# Reading a Nanobody Interface Through Its Replacements

The target is the ribonuclease P protein component from Porphyromonas.

Target sequence: MSKATFPKSQRLYLNSHKERVFSSRTGFVAYPFKVVYACGKEVDMLAPVELLVSVPKKRLKHAVDRNLVKRRTKEAYRLHKNELLAQAEKSFGLLVAFLYIGDGISSYSAIEQGVKKALRKLTEVCRSLERKEETE

Starting nanobody, numbered sequentially along the chain: QVQLQESGGGLVQPGGSLRLSCAASGSTDFIYIMGWYRQAPGKQRELVAAIDEDGTPKYADSVKGRFTISRDNAKNTVYLQMNSLKPEDTAVYYCTAYDVLYFEDYWGQGTQVTVSS

Computed backbone of the complex, before any changes:
């Protein structure tokens, strides 16, 4: 369980990759997150999906609270990511940021539901990209 | 809703220095990029420098080595240190911010920089 990991290759940390995702102007809401994403086409992807979780200081002032939300989010991601990863591997991959927009510290259950919704929508994005590639 | 307030413009001799500041206020939780554009009389507005939330800068070729952009995320403020100023740096300098929550670009009112020979 402690070694069921969110490895560094699946983390969005390279500046060029962050720039790609944040300049995409593409996203949706899966409360308590705003999800911003970009297609990994022509990107040297570290993994089929690279994920960043962002919790701003103005939203939660105390670092312990921000880290709690990040840990809950990463745990939910670890548990539910496999279908998205499989689908992204068939496509160009995805660069993804989860931006926390919750009011206060969301419960694990609320975070998990948001993560599951985000992953379902991102999986559909990957299927849509695969369909466009096949018709061209 | 983000408001940008520039300061630090003015008149300076060639070779001199100025430091521009721009403070963002309002809904600033998700400002990803802040930066500076400039517009000289009769010319198109051009990027001068930009800096992301991690402090990674970008510069126009014309200012590399002379200008330095920096950012204080706690204050939502961006700075442009302008050294070795030349007459061709004369322009109105506009602060900009890009918000990733709403995918919106915001602009300041501009501050005049004049480098007189």
């Amino acid at each position: 369980m402690s070694k069921a990991t969110f490895p560094k290759s699946q983390r969005l940390y390279l500046n060029s990759h962050k720039e790609r995702v944040f300049s995409s102007r593409t996203g949706f809401v899966a409360y308590p997150f705003k999800v911003v994403y970009a297609c990994g086409k022509e990107v040297d992807m570290l993994a089929p999906v690279e994920l960043l979780v962002s919790v701003p200081k103005k939203r939660l002032k105390h670092a312990v609270d921000r880290n709690l939300v990040k840990r809950r989010t990463k745990e939910a991601y670890r548990l539910h990511k496999n279908e998205l990863l499989a689908q992204a591997e068939k496509s160009f991959g995805l660069l993804v940021a989860f931006l926390y927009i919750g009011d206060g510290i969301s419960s694990y259950s609320a975070i998990e539901q948001g993560v599951k919704k985000a992953l379902r929508k991102l999986t559909e994005v990957c299927r849509s990209l695969e369909r466009k590639e096949e018709t061209e | 809703q983000v408001q940008l307030q520039e300061s630090g413009g003015g008149l300076v001799q060639p070779g001199g220095s100025l430091r521009l500041s721009c403070a963002a206020s309002g809904s600033t939780d998700f400002i990803y990029i802040m930066g500076w554009y400039r517009q000289a009389p009769g010319k198109q507005r051009e990027l001068v420098a930009a800096i992301d939330e991690d402090g990674t800068p970008k510069y126009a070729d014309s200012v590399k080595g002379r200008f330095t952009i920096s950012r204080d995320n706690a204050k939502n403020t961006v700075y442009l240190q302008m050294n070795s100023l030349k007459p061709e740096d004369t322009a109105v300098y506009y602060c900009t911010a890009y918000d990733v929550l709403y995918f919106e670009d915001y602009w300041g009112q501009g501050t005049q920089v004049t480098v007189s020979s």

Every structure and binding effect here, however believable, is computed rather than measured.

## Y32F and F103S

Binder Tyr32 rests on target Phe22. Binder Phe103 lies against target Arg25, Thr26, Lys34 and Val36, with a backbone hydrogen bond to Arg25. What happens if they become phenylalanine and serine, respectively?

Result: The pair is computed to be strongly unfavorable, so the starting design remains the reference. No reliable binding arrangement emerges. Losing the Phe103 ring is a plausible cause, but neither replacement is tested alone.

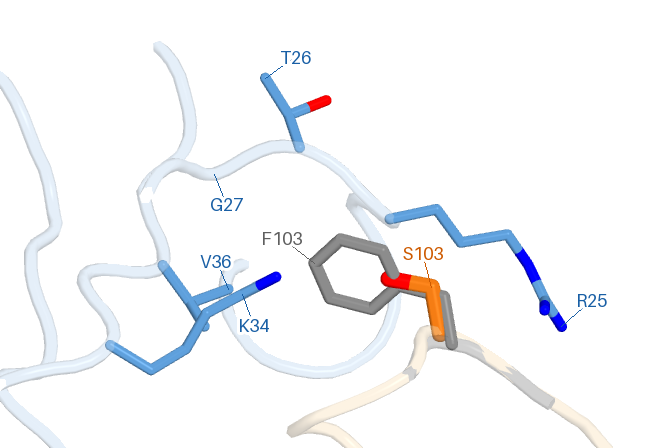
F103S beside target Arg25, Lys34 and Val36, with the old side chain gray, the new one orange and target residues blue. The close-ups each come from a single predicted structure, whose polar contacts are dashed; the discussion ignores those that don't recur across predictions.

## F30W

In CDR1, binder Phe30 nestles against target Pro56, Leu99 and Ile101. How does the larger tryptophan fare?

Result: This replacement is computed to be roughly neutral and is not kept. Trp30 still meets target Pro56 and Leu99, but trades Ile101 for Tyr100. This hydrophobic patch seems to accept either ring.

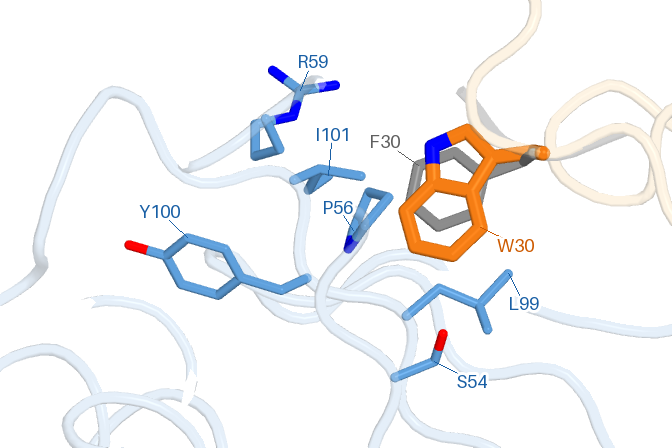
F30W among target Pro56, Leu99, Tyr100 and Ile101.

## E104K

Binder Glu104, in CDR3, only grazes target Arg25. What does reversing its charge do?

Result: The mutant is computed to be favorable and becomes the reference. Lys104 is just as marginal a neighbor of Arg25, so the contacts do not explain the gain.

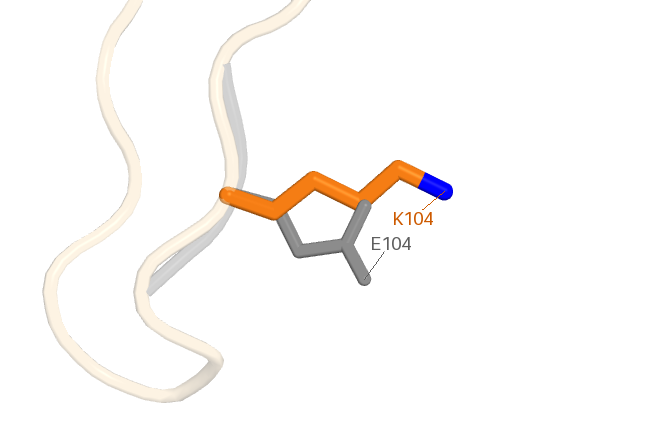
E104K, with no target residue near enough to draw.

## Y32M

Binder Tyr32, in CDR1, leans on target Phe22. How does a flexible methionine compare?

Result: Computed to be unfavorable, it is dropped. Met32 still touches Phe22, and binder Val100 gains target Val36. A ring may simply fit here better than a flexible chain.

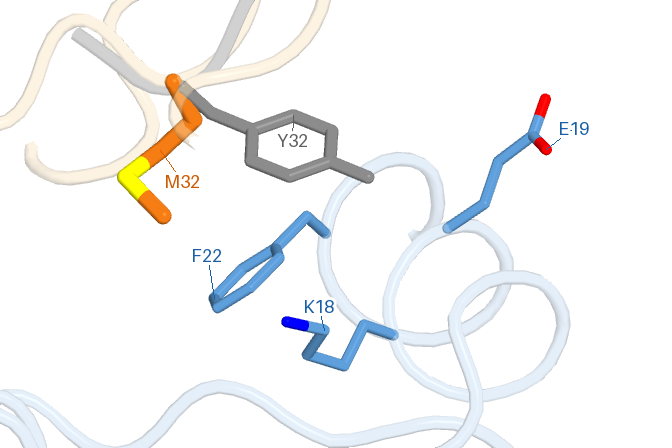
Y32M near target Lys18, Glu19 and Phe22.

## Y98F

In CDR3, binder Tyr98 lies along target Arg25 and hydrogen-bonds to the backbone of target Phe22. What follows from removing its hydroxyl?

Result: The effect is computed to be strongly unfavorable, and the reference stands. The mutant cannot be placed on the target with confidence, suggesting that this reference depends on the hydrogen bond.

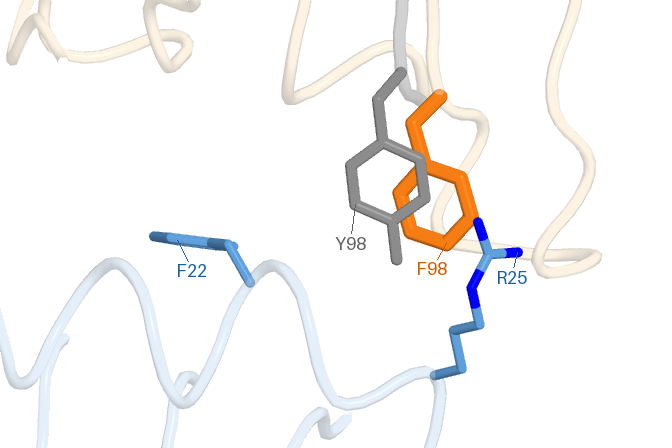
Y98F beside target Phe22 and Arg25.

## F103M and K104R

Binder Phe103 covers target Arg25, Thr26, Gly27, Lys34 and Val36, while binder Lys104 brushes Arg25. What if methionine and arginine take their places?

Result: Together they are computed to be strongly unfavorable, and neither is retained. The modelled complex is uncertain. As with serine, the missing flat ring at 103 is suspect, though Arg104 may contribute.

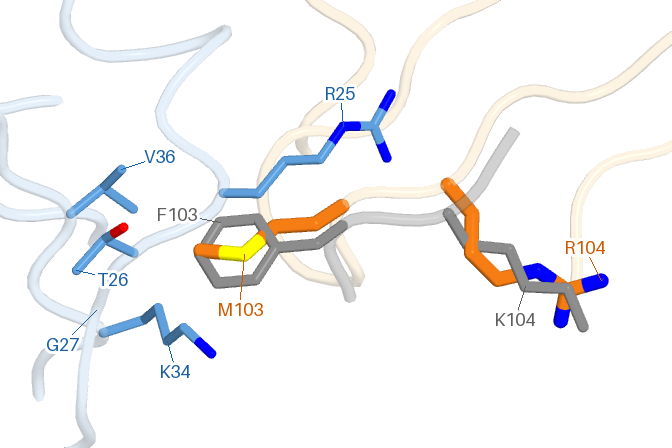
F103M and K104R with target Arg25, Thr26, Gly27, Lys34 and Val36.

## F30D

Return to binder Phe30, on target Pro56, Leu99 and Ile101. What does aspartate do here?

Result: F30D is computed to be strongly unfavorable and is discarded. No dependable pose is found, probably because a short, charged side chain is costly to bury against nonpolar residues.

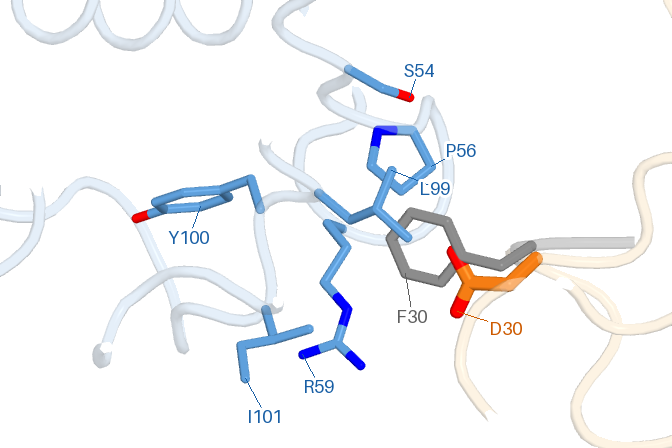
F30D laid onto the earlier design's pose, near target Pro56, Leu99 and Ile101.

## F30I and D54L

Binder Phe30 occupies that same patch, and binder Asp54, in CDR2, forms a salt bridge with target Lys18. How do isoleucine at 30 and leucine at 54 perform?

Result: The reference holds, as this mutant is computed to be unfavorable. Ile30 keeps target Pro56 and Leu99 but loses Ile101, while Leu54 only skims target Asn15 and Lys18. Reduced packing, an uncompensated loss of the salt bridge, or both could be responsible.

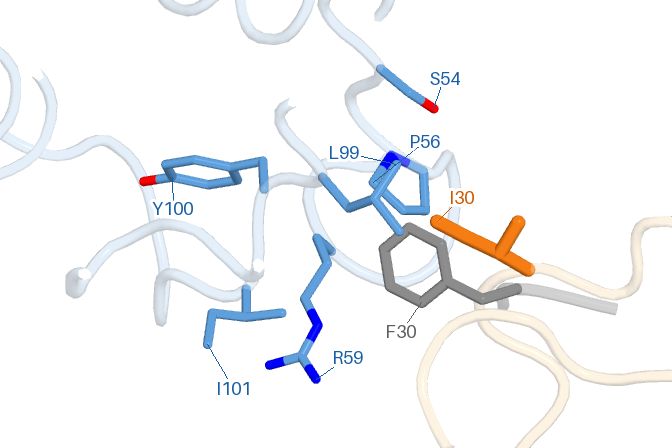
F30I among target Pro56, Leu99 and Ile101.

## V100P

Binder Val100, in CDR3, contacts target Phe22. What would you expect from proline?

Result: Proline is computed to be strongly unfavorable, so valine stays. The binder finds no convincing placement. Proline restricts the backbone and removes an amide hydrogen, which may distort the loop.

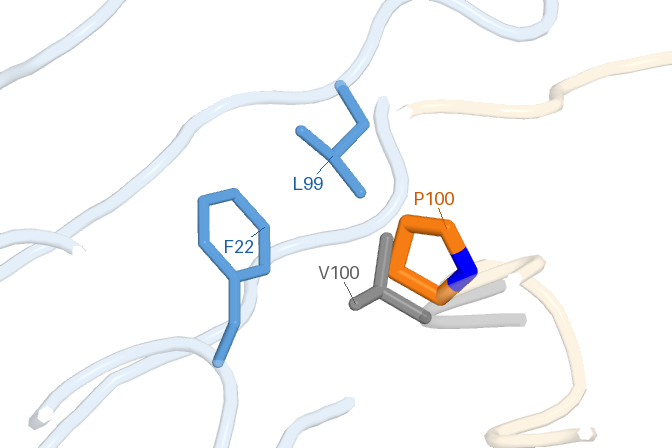
V100P near target Phe22 and Leu99.

## D54W

Binder Asp54 pairs its charge with target Lys18. What comes of putting tryptophan there?

Result: We have a new reference, since D54W is computed to be favorable. Trp54 presses against target Lys18 and Phe22, and binder Val100 picks up target Val36. A broad ring against lysine's hydrocarbon stem and phenylalanine apparently more than repays the lost salt bridge.

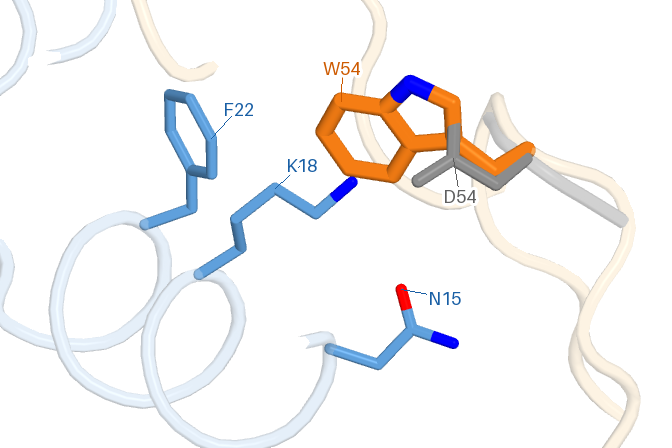
D54W with target Asn15, Lys18 and Phe22.

## I33T, D52N and T56P

Binder Ile33 in CDR1 and Asp52 in CDR2 make no lasting target contact, and binder Thr56 just reaches target Asn15. What if they become threonine, asparagine and proline?

Result: The trio is computed to be favorable and is carried forward. Binder Thr33 and Pro56 have no consistent partner, and Asn52 grazes target Glu19, but binder Trp54 gains a backbone hydrogen bond to target Asn15. CDR2 may settle differently, though no single replacement can take the credit.

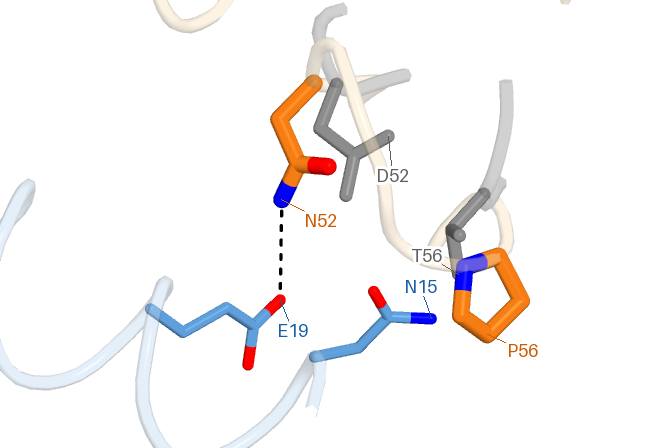
T56P and D52N near target Asn15 and Glu19.

## Y32V and D105Q

Binder Tyr32 sits on target Phe22, and binder Asp105, in CDR3, makes a salt bridge with target Arg25. How do valine and glutamine compare?

Result: This combination is computed to be unfavorable and is set aside. Val32 loses steady contact and Gln105 scarcely meets Arg25, although binder Trp54 adds target Glu19. The lost ring and the lost charge are both plausible causes.

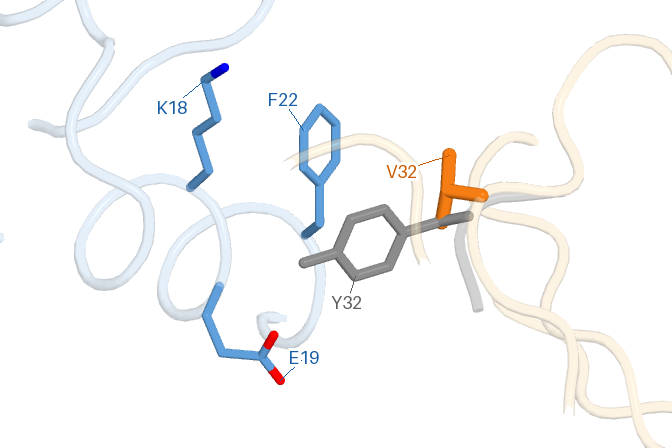
Y32V near target Lys18, Glu19 and Phe22.

## G55L

Binder Gly55, in CDR2, makes only glancing contact with target Asn15. What happens when it becomes leucine?

Result: G55L is computed to be favorable and joins the reference. Leu55 lies across target Asn15, Lys18 and Glu19, probably covering helix surface that glycine leaves open. CDR1 contacts shift too. Binder Thr28 swaps its hydrogen bond to target Lys58 for a backbone one, and binder Ile31 adds another. Binder Phe30 trades target Pro56 for Arg59, which loses its salt bridge with binder Asp29.

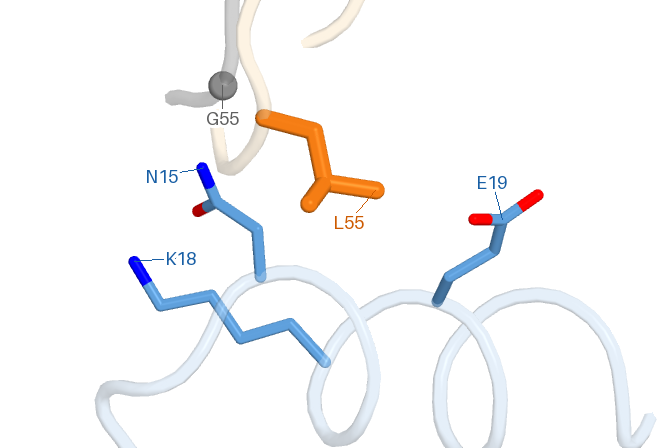
G55L with target Asn15, Lys18 and Glu19, the old binder laid onto the new pose.

## L101E and F103E

Binder Leu101 and Phe103 make backbone hydrogen bonds to target Lys34 and Arg25, respectively, and the ring covers both plus target Thr26, Gly27 and Val36. What do two glutamates do beside these positive charges?

Result: They are computed to be strongly unfavorable, leaving the reference unchanged. No trustworthy complex is predicted. Opposite charge seems a poor substitute for packing here, though the two effects cannot be separated.

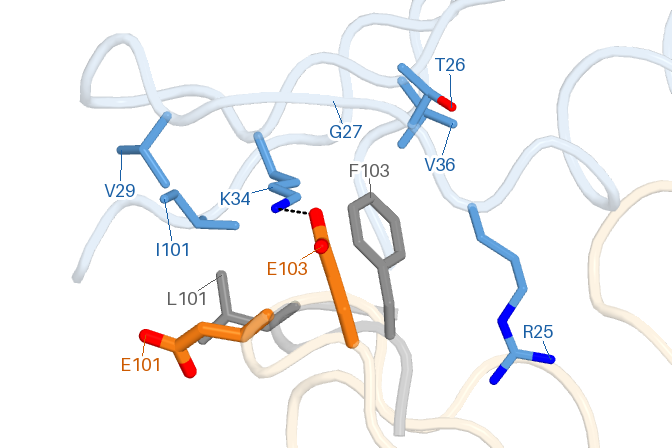
F103E and L101E near target Arg25, Val29, Lys34 and Val36.

## Y98F and V100I

Binder Tyr98 now rests on target Arg25 without its earlier hydrogen bond, and binder Val100 touches target Leu99. What do phenylalanine at 98 and isoleucine at 100 bring?

Result: The pair is computed to be favorable, and both are kept. Phe98 stays on Arg25, while Ile100 reaches target Phe22, Val36 and Leu99. Y98F alone was strongly unfavorable earlier, but the hydroxyl may be dispensable once its bond is gone, and isoleucine may fill the hydrophobic patch better. Their separate contributions are unknown.

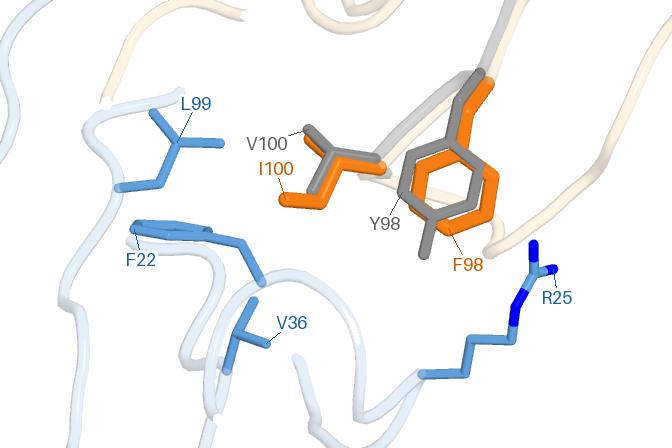
V100I and Y98F with target Phe22, Arg25, Val36 and Leu99.

## What this target wants

That mutant is the best overall, carrying I33T, D52N, D54W, G55L, T56P, Y98F, V100I and E104K. It is computed to be strongly favorable relative to the start, with a confidently predicted interface.

Final sequence: QVQLQESGGGLVQPGGSLRLSCAASGSTDFIYTMGWYRQAPGKQRELVAAINEWLPPKYADSVKGRFTISRDNAKNTVYLQMNSLKPEDTAVYYCTAFDILYFKDYWGQGTQVTVSS

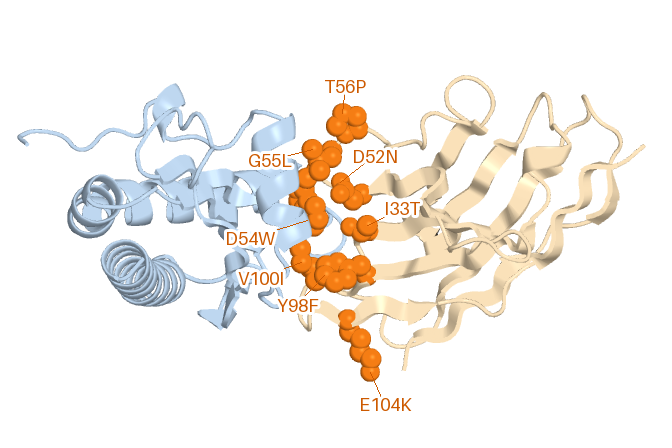
The whole final complex, with the target pale blue, the binder pale orange and side chains that differ from the start as orange spheres.

The predictions favor hydrophobic coverage of target Phe22, Val36 and Leu99, supplied by a large aromatic at binder position 54 and a branched aliphatic at 100. They also favor leucine at binder position 55 against the target helix, and aromatic rings at 30, 32, 98 and 103. In the final model, Phe30 meets target Arg59 and Ile101, Tyr32 meets target Pro56 and Lys58, Phe98 rests on target Arg25, and Phe103 spans target Arg25 to Gly27, Lys34 and Val36.

Polar contacts complete the modelled interface. Binder Lys58 pairs with target Glu19, and binder Asp105 with target Arg25. Hydrogen bonds link binder Thr28, Ile31 and framework Asn76 to target Lys58, binder Trp54 to target Lys18 and Ser54, and binder Leu101 to target Lys34.

On the binder, the predictions argue against aspartate at 30, proline at 100, nonaromatic residues at 32, and removing the hydroxyl at 98 while it still makes a hydrogen bond. They also favor keeping Phe103: every mutant lacking it, each with a second replacement, is computed to be strongly unfavorable.